# Designing a Binder for a Mixed-Charge, Greasy Surface on a HIT Domain Protein

How does one small protein grip a surface that is oily in one spot, acidic in the next and basic a few residues later? The target here is a HIT domain-containing protein from Bacillota, and its chosen site poses this problem. Leu6, Leu11, Ile116, Phe129, Phe142 and Pro145 offer hydrophobic surface. Glu5, Glu7 and Glu8 bring negative charge, while Arg18, Arg64 and Lys144 bring positive charge. A binder has to bury the first group and answer the charges of the other two.

Every structure and every verdict on binding below is computed by structure prediction; none has been measured.

Target sequence: MYVKELEENDLLLLKKRREKIRQFQEQGICFSCQNFITGEIFPDEGLIIYEDELVRCQFEKFPRVTGQTIIVSKQHYEDISEMPIELGTHILKISQEIIKLHKQILGAEKVYLCTICDGKRNHLHFQLFPRLKGDSIGYQNFAKPEGILVDYKTEADLYRDALNHIFNT

The binder is a 75-residue minibinder. In the starting model, its Phe10, Ile12 and Phe13 cover hydrophobic parts of the site, Arg50 and Tyr51 reach the target from a helix, and Glu56 forms a salt bridge with target Arg18. This is the first baseline. Each variant is compared with the baseline of the moment, and replaces it only if its predicted binding is stronger.

Starting binder sequence: GLRILAQFYFEIFGGWYMFYIAKDDNDRFVIIDAFGNIIEADMTKKQVKRYLESAEAKFEDGKTLEDVFEIIDNV

Co-folded model of the target and the binder:
């Protein structure tokens, strides 16, 4: 899988997603909660690599880096300061396994884990940013606009199989 | 040698950061940050325009995206 530069049609899809998010925010509606109900903002499209009653993990469709992964809590918390510690432990265990898979499947040298919940209203999420050999280190690795993730279905199956084996056995 | 053509701002995780569009000695475009680090190199006109569109870049002094595209096209 790799990140392709946005062409006209894909750029329109990204702009449409941004506009939907903006509209929910103006209405005071959490777009993450709404997406768990409708799927209208982040449709599955084979991007979900793990899901249970606590979290959903998926590849970002419009990533800054190859394999950019989002872990979203199903319950609404403003940020890490409000989450139950047991949820944090669960997310960290999942993150460890995804990081191993990023190293194994994508050849990532490092993977950055962050949580940036700094809008007006937030929904707890974590992101994983693989840094591949030869890529810029630190913030320069993400100092680029979103592209579109392509040819990911085979890799997504590998992640899904591995994660389900670990967490559903 | 890099010739600076334009300055723009790009939002990364809620923060706005300053960057430059530059042209190198090989007629290729380069994005550099405020500290002089190369962010992207070997870009065509089409690639740098797409970069600015995808980033929803902001510009100084009331410049529009079209104004900056004119600069890119005419160098």
């Amino acid at each position: 899988m790799y990140v392709k530069e946005l062409e006209e049609n894909d750029l329109l899809l990204l702009k449409k997603r941004r506009e939907k998010i903006r509209q929910f925010q103006e209405q005071g509606i959490c777009f993450s909660c709404q997406n768990f109900i409708t799927g209208e903002i982040f449709p599955d499209e084979g991007l979900i690599i793990y899901e249970d009653e606590l979290v959903r993990c998926q590849f970002e469709k419009f990533p800054r880096v190859t394999g950019q992964t989002i872990i979203v809590s199903k319950q609404h918390y403003e940020d890490i300061s409000e989450m139950p510690i047991e949820l944090g432990t669960h997310i960290l265990k999942i993150s460890q396994e995804i990081i191993k898979l990023h190293k194994q499947i994508l050849g990532a040298e490092k993977v950055y884990l962050c949580t940036i919940c700094d809008g007006k209203r937030n929904h707890l999420h974590f992101q994983l940013f693989p840094r591949l050999k030869g890529d810029s280190i630190g913030y320069q690795n993400f100092a680029k606009p979103e592209g579109i993730l392509v040819d990911y279905k085979t890799e997504a199956d590998l992640y899904r199989d591995a994660l389900n084996h670990i967490f559903n056995t | 040698g890099l010739r600076i053509l334009a300055q723009f701002y790009f939002e990364i995780f809620g923060g706005w950061y300053m960057f430059y569009i530059a042209k190198d000695d090989n007629d290729r475009f380069v994005i550099i940050d405020a500290f002089g680090n190369i962010i992207e190199a070997d870009m065509t006109k089409k690639q740098v325009k797409r970069y600015l569109e995808s980033a929803e870049a902001k510009f100084e002094d009331g410049k529009t995206l079209e104004d900056v595209f004119e600069i890119i096209d005419n160098v």

## Asn37Ser

What happens when Asn37, in a binder loop, is trimmed to serine? Predicted binding is essentially unchanged, and the baseline stays as it is. Asn37 only grazes target Gln140, and Ser37 does the same. Phe10 loses its contact with target Ala143 in this model, yet the ranking hardly moves. The likely reason is that one small polar side chain replaces another where little contact is at stake.

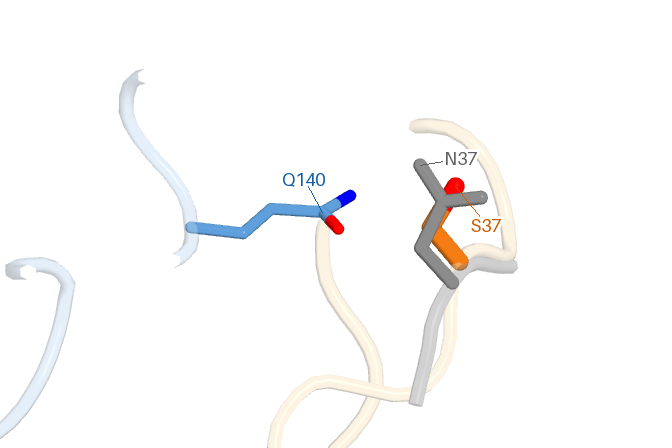
Asn37Ser beside target Gln140, with the old side chain in gray, the new one in orange and the target residue in blue. Dashes in these pictures mark polar contacts in a single prediction; the discussion ignores those that don't recur across predictions.

## Phe19Thr with Arg50Gln

Can the binder accept Phe19Thr on a strand and Arg50Gln on the helix together? Predicted binding is weaker, so the baseline is kept. Phe19 makes only slight contact with target Ala143, but Arg50 packs against Glu5 and Leu6 and its side chain hydrogen-bonds to the backbone of Leu6. Neither new residue is placed with confidence. Glutamine lacks the positive charge that suits this acidic neighborhood, which may contribute, but the pair can't be separated.

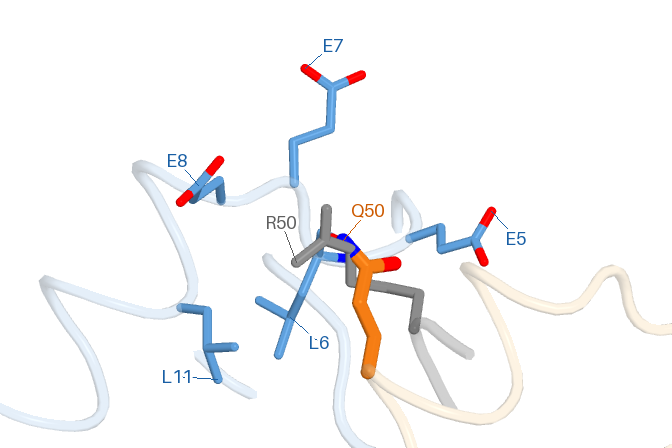
Arg50Gln near target residues Glu5, Leu6, Glu7, Glu8 and Leu11.

## Ser54Val

What does a small hydrophobic side chain do at position 54, on the helix? Predicted binding is stronger, and Ser54Val enters the baseline. Ser54 touches target Pro145, and its backbone hydrogen-bonds to Arg18. Val54 keeps that backbone bond and meets Leu6, Pro145 and Glu146, while neighboring Arg50 gains contact with Leu11. Valine probably helps by covering more of the hydrophobic surface than serine can.

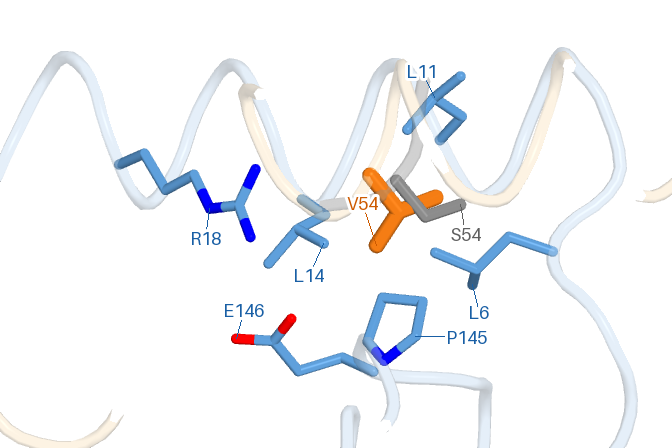
Ser54Val with target residues Leu6, Leu11, Leu14, Arg18, Pro145 and Glu146.

## Phe10Tyr with Phe13Tyr

Do two added hydroxyl groups help, one at strand position 10 and one at loop position 13? Together they make predicted binding weaker, and the baseline holds. Phe10 covers target Ala143, Lys144 and Pro145; Tyr10 gains a hydrogen bond to Arg64 but keeps only the Ala143 packing. Phe13 sits against Ile116, Phe129 and Phe142; Tyr13 gives up Phe142 and touches Gln127 instead. A polar group near so much hydrophobic surface may be a cost, though this variant can't say which mutation matters more.

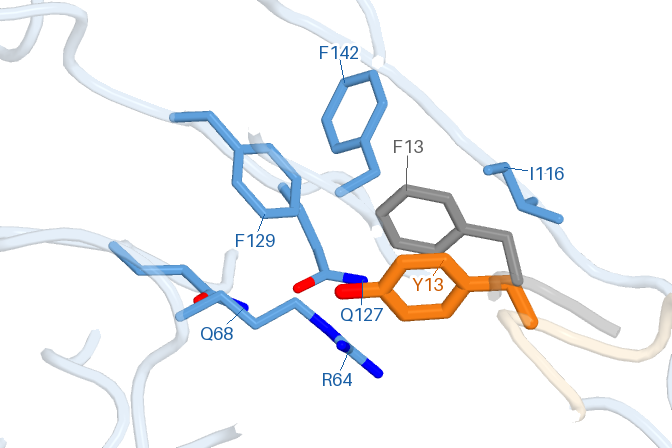
Phe13Tyr with target residues Arg64, Gln68, Ile116, Gln127, Phe129 and Phe142.

## Asp33Leu with Glu56Tyr

Can the binder exchange two acids, Asp33 on a strand and Glu56 in a loop, for Leu33 and Tyr56? Predicted binding is much weaker, and the baseline is untouched. Asp33 has only light contact with target Tyr139, whereas Glu56 packs against Arg18 and forms a salt bridge with it. Neither replacement settles into a confident position. Losing the negative charge opposite Arg18 is a plausible cause, but the pair alone doesn't prove it.

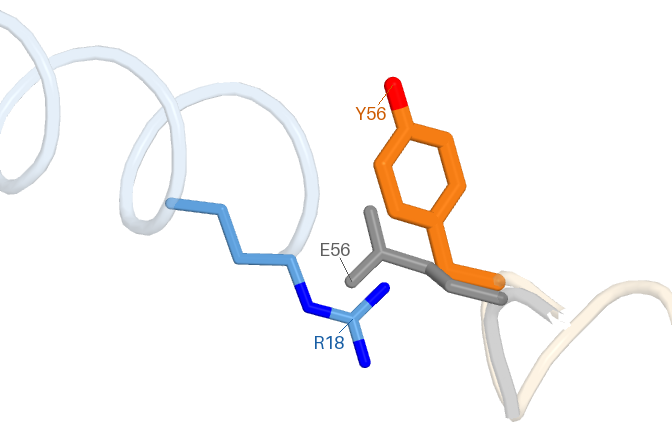
Glu56Tyr beside target Arg18.

## Glu53Gln with Val54Ile

What if helix residue Glu53 loses its charge while Val54 grows to isoleucine? Predicted binding is weaker, so neither mutation is carried forward. Ile54 repeats every contact of Val54: Leu6, Pro145, Glu146 and the backbone hydrogen bond to Arg18. Glu53 packs against target Leu11, and Gln53 has no steady contact. That lost contact is the visible difference, but it doesn't clear the isoleucine of blame.

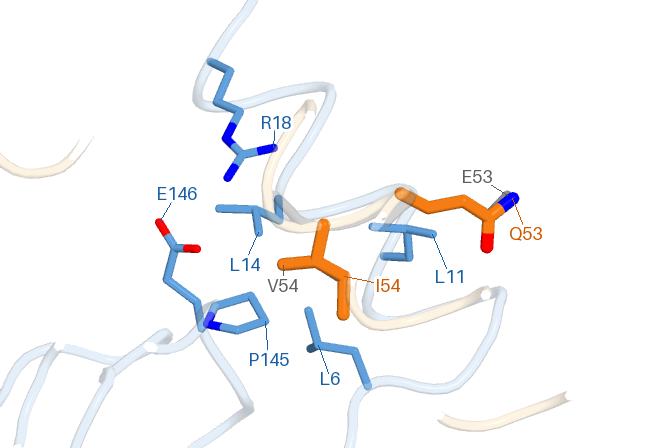
Val54Ile and Glu53Gln with target residues Leu6, Leu11, Leu14, Arg18, Pro145 and Glu146.

## Phe10Leu

Is any hydrophobic side chain good enough at position 10? Leucine makes predicted binding much weaker, and the baseline remains. Phe10 lies against target Ala143, Lys144 and Pro145, while Leu10 has no confident placement there. Leucine is hydrophobic too, so the smaller size and missing aromatic ring are the likelier problem.

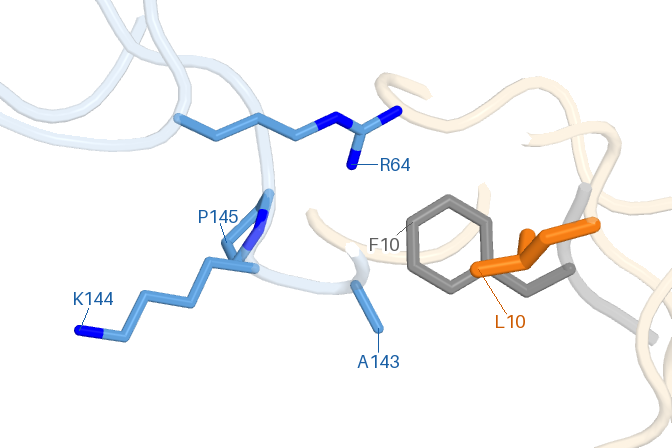
Phe10Leu with target residues Arg64, Ala143, Lys144 and Pro145.

## Gln47Lys

Does a positive charge at helix position 47 improve matters? Predicted binding stays about level, and the baseline does not change. Gln47 both touches and hydrogen-bonds target Glu5; Lys47 keeps the contact but not the hydrogen bond. Attraction between opposite charges may make up for the lost bond.

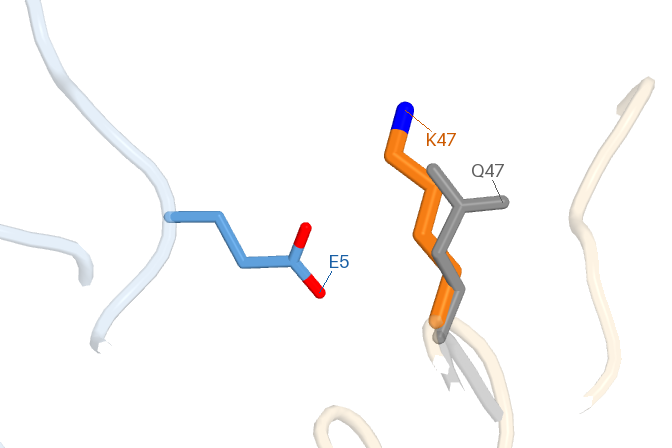
Gln47Lys beside target Glu5.

## Arg50Lys with Ala55Met

Can lysine stand in for Arg50 while Ala55, also on the helix, grows to methionine? Predicted binding is much weaker, and the baseline stays. Arg50 forms a salt bridge with target Glu8, packs against Glu7 and Leu11, and hydrogen-bonds to the backbone of Leu6. Lys50 keeps the Leu6 bond and touches Glu5, but the other contacts vanish. Met55 gains Arg64, Lys144 and Pro145, while Phe10 loses the last two. The bulkier Met55 may be displacing Phe10, but the two mutations can't be judged apart.

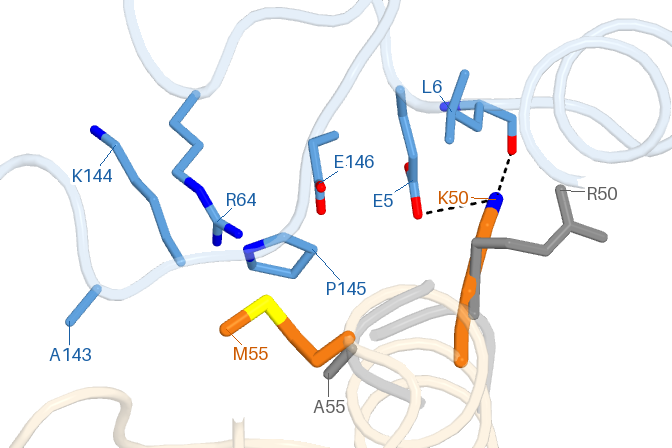
Arg50Lys and Ala55Met with target residues Glu5, Leu6, Arg64, Ala143, Lys144, Pro145 and Glu146.

## Phe10Tyr

How does tyrosine behave at position 10 when Phe13 is left alone? Predicted binding is about the same, so the baseline keeps Phe10. Tyr10 hydrogen-bonds to target Arg64 and to the backbone of Lys144 and still packs against Ala143, but it loses the packing on Lys144 and Pro145. Asp33 also gains contact with Tyr139. New polar contacts seem to balance lost packing. This also casts suspicion on Phe13Tyr in the weaker double variant.

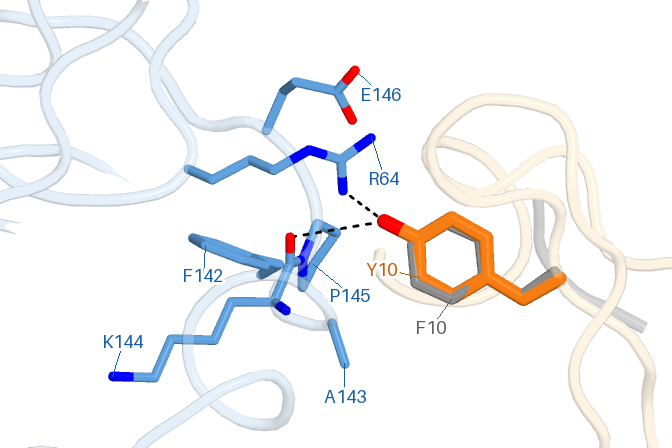
Phe10Tyr with target residues Arg64, Phe142, Ala143, Lys144, Pro145 and Glu146.

## Phe10Tyr with Tyr51Trp

What if Tyr10 arrives together with a larger aromatic, tryptophan, at helix position 51? Predicted binding is stronger, and both mutations join the baseline. Tyr10 now hydrogen-bonds to target Arg64 and to the backbone of Ala143 and Lys144, and also packs on Pro145. Tyr51 packs against Lys144 and Pro145 and bonds to the backbone of Ala143; Trp51 keeps only the Pro145 packing. Since Phe10Tyr alone is neutral, the gain appears to need Trp51, although Tyr51Trp is never tested by itself.

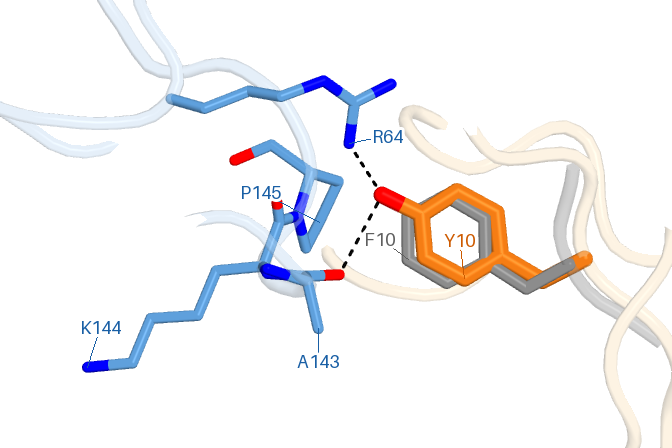
Phe10Tyr with target residues Arg64, Ala143, Lys144 and Pro145.

## Trp51Ala

How much depends on the large ring at position 51? With alanine there, predicted binding is much weaker, and Trp51 stays in the baseline. Trp51 packs against target Pro145, which Ala51 scarcely reaches. Glu40, in a binder loop, also loses its contact and salt bridge with Lys144. Alanine is probably too small to cover this surface.

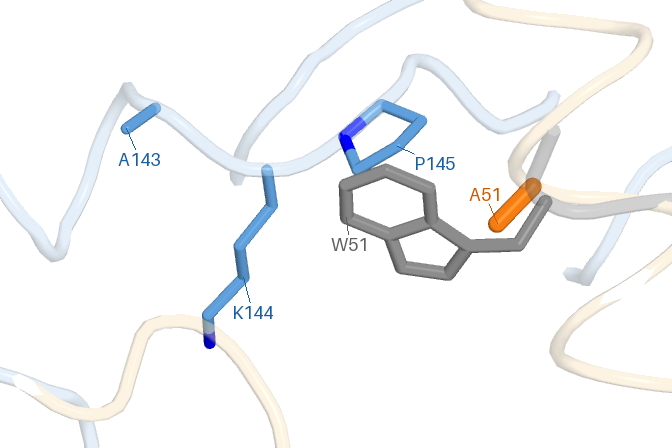
Trp51Ala with target residues Ala143, Lys144 and Pro145.

## Glu56Tyr

Does tyrosine fare better at position 56 when Asp33 is kept? Predicted binding is again much weaker, and Glu56 remains. Its salt bridge with target Arg18 disappears, leaving Tyr56 with a glancing contact. Tyr10 also loses Pro145, and Arg50 loses Leu11. The missing negative charge is the simplest explanation, and this time no second mutation clouds it.

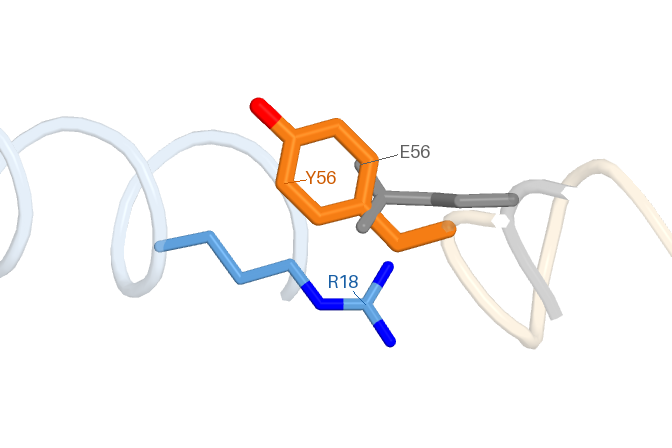
Glu56Tyr beside target Arg18.

## Phe13Arg

Can position 13 carry a positive charge? Arginine makes predicted binding much weaker, and the baseline keeps Phe13. Arg13 still touches target Ile116 and Phe129 but loses Phe142. A charged group is likely a poor match for this hydrophobic cluster.

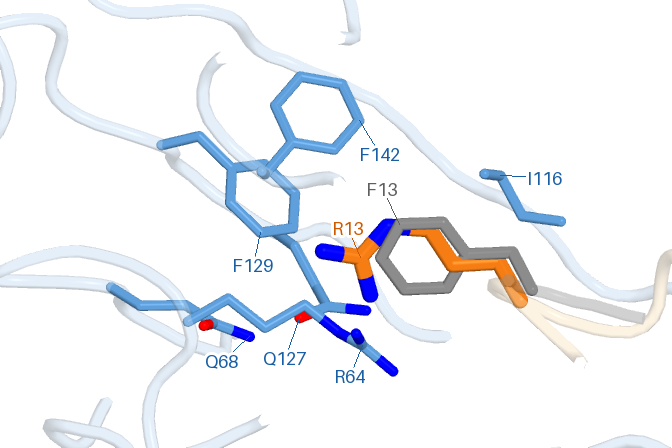
Phe13Arg with target residues Arg64, Gln68, Ile116, Gln127, Phe129 and Phe142.

## Glu40Asp

Does it matter if the acid at loop position 40 becomes shorter? Predicted binding is stronger, and Glu40Asp enters the baseline. Both Glu40 and Asp40 pack against target Lys144 and form a salt bridge with it. The listed contacts are identical, so they don't explain the gain.

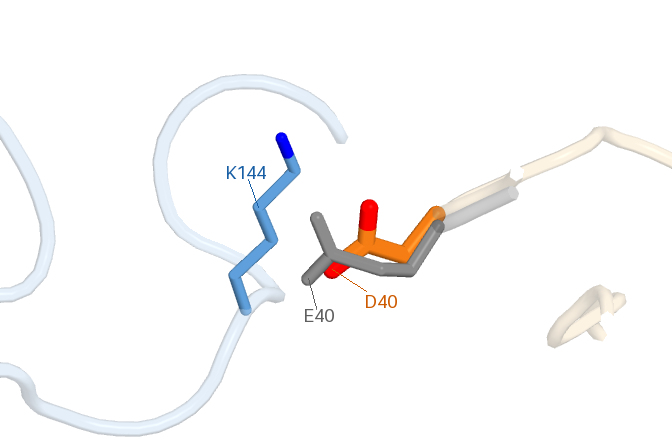
Glu40Asp beside target Lys144.

## The final design

The overall best is the design carrying Phe10Tyr, Glu40Asp, Tyr51Trp and Ser54Val. Its predicted binding is far stronger than that of the starting binder, and its modelled interface is confident.

Final binder sequence: GLRILAQFYYEIFGGWYMFYIAKDDNDRFVIIDAFGNIIDADMTKKQVKRWLEVAEAKFEDGKTLEDVFEIIDNV

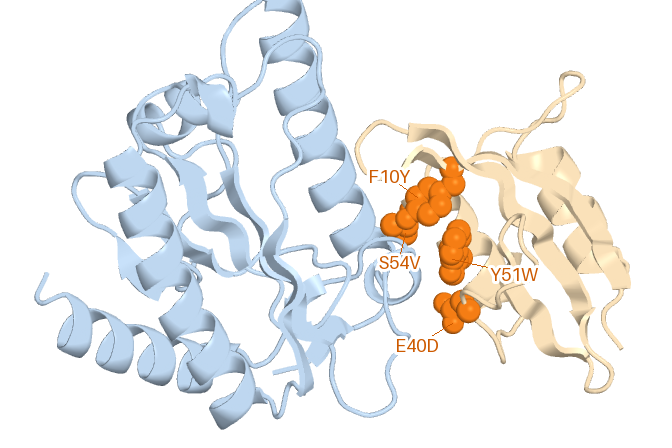
The whole final complex, with the target in pale blue, the binder in pale orange and the side chains that differ from the start as orange spheres.

## What this target wants from a binder

The predictions favor aromatic side chains facing the hydrophobic patches. Position 13 favors phenylalanine near Ile116, Phe129 and Phe142: arginine is much weaker there, and tyrosine is suspect from a paired test. Position 10 accepts phenylalanine or tyrosine but not leucine. Position 51 needs bulk against Pro145; tryptophan does well alongside Tyr10, and alanine fails. At position 54, valine beats serine, while isoleucine remains unresolved.

Charges should be answered with their opposites. Glu56 facing Arg18 is the clearest case, and an acid at position 40 meets Lys144, with aspartate preferred over glutamate. Arg50 suits the acidic stretch around Glu8: glutamine and lysine both accompany weaker predictions, though each is tested only with a partner mutation. Glu53 also looks worth keeping, with the same caution.

Positions 37 and 47 tolerate the changes tried, so they offer some freedom. What the predictions advise against is shrinking the aromatics at 10 and 51, placing charge at 13, or removing the acid at 56.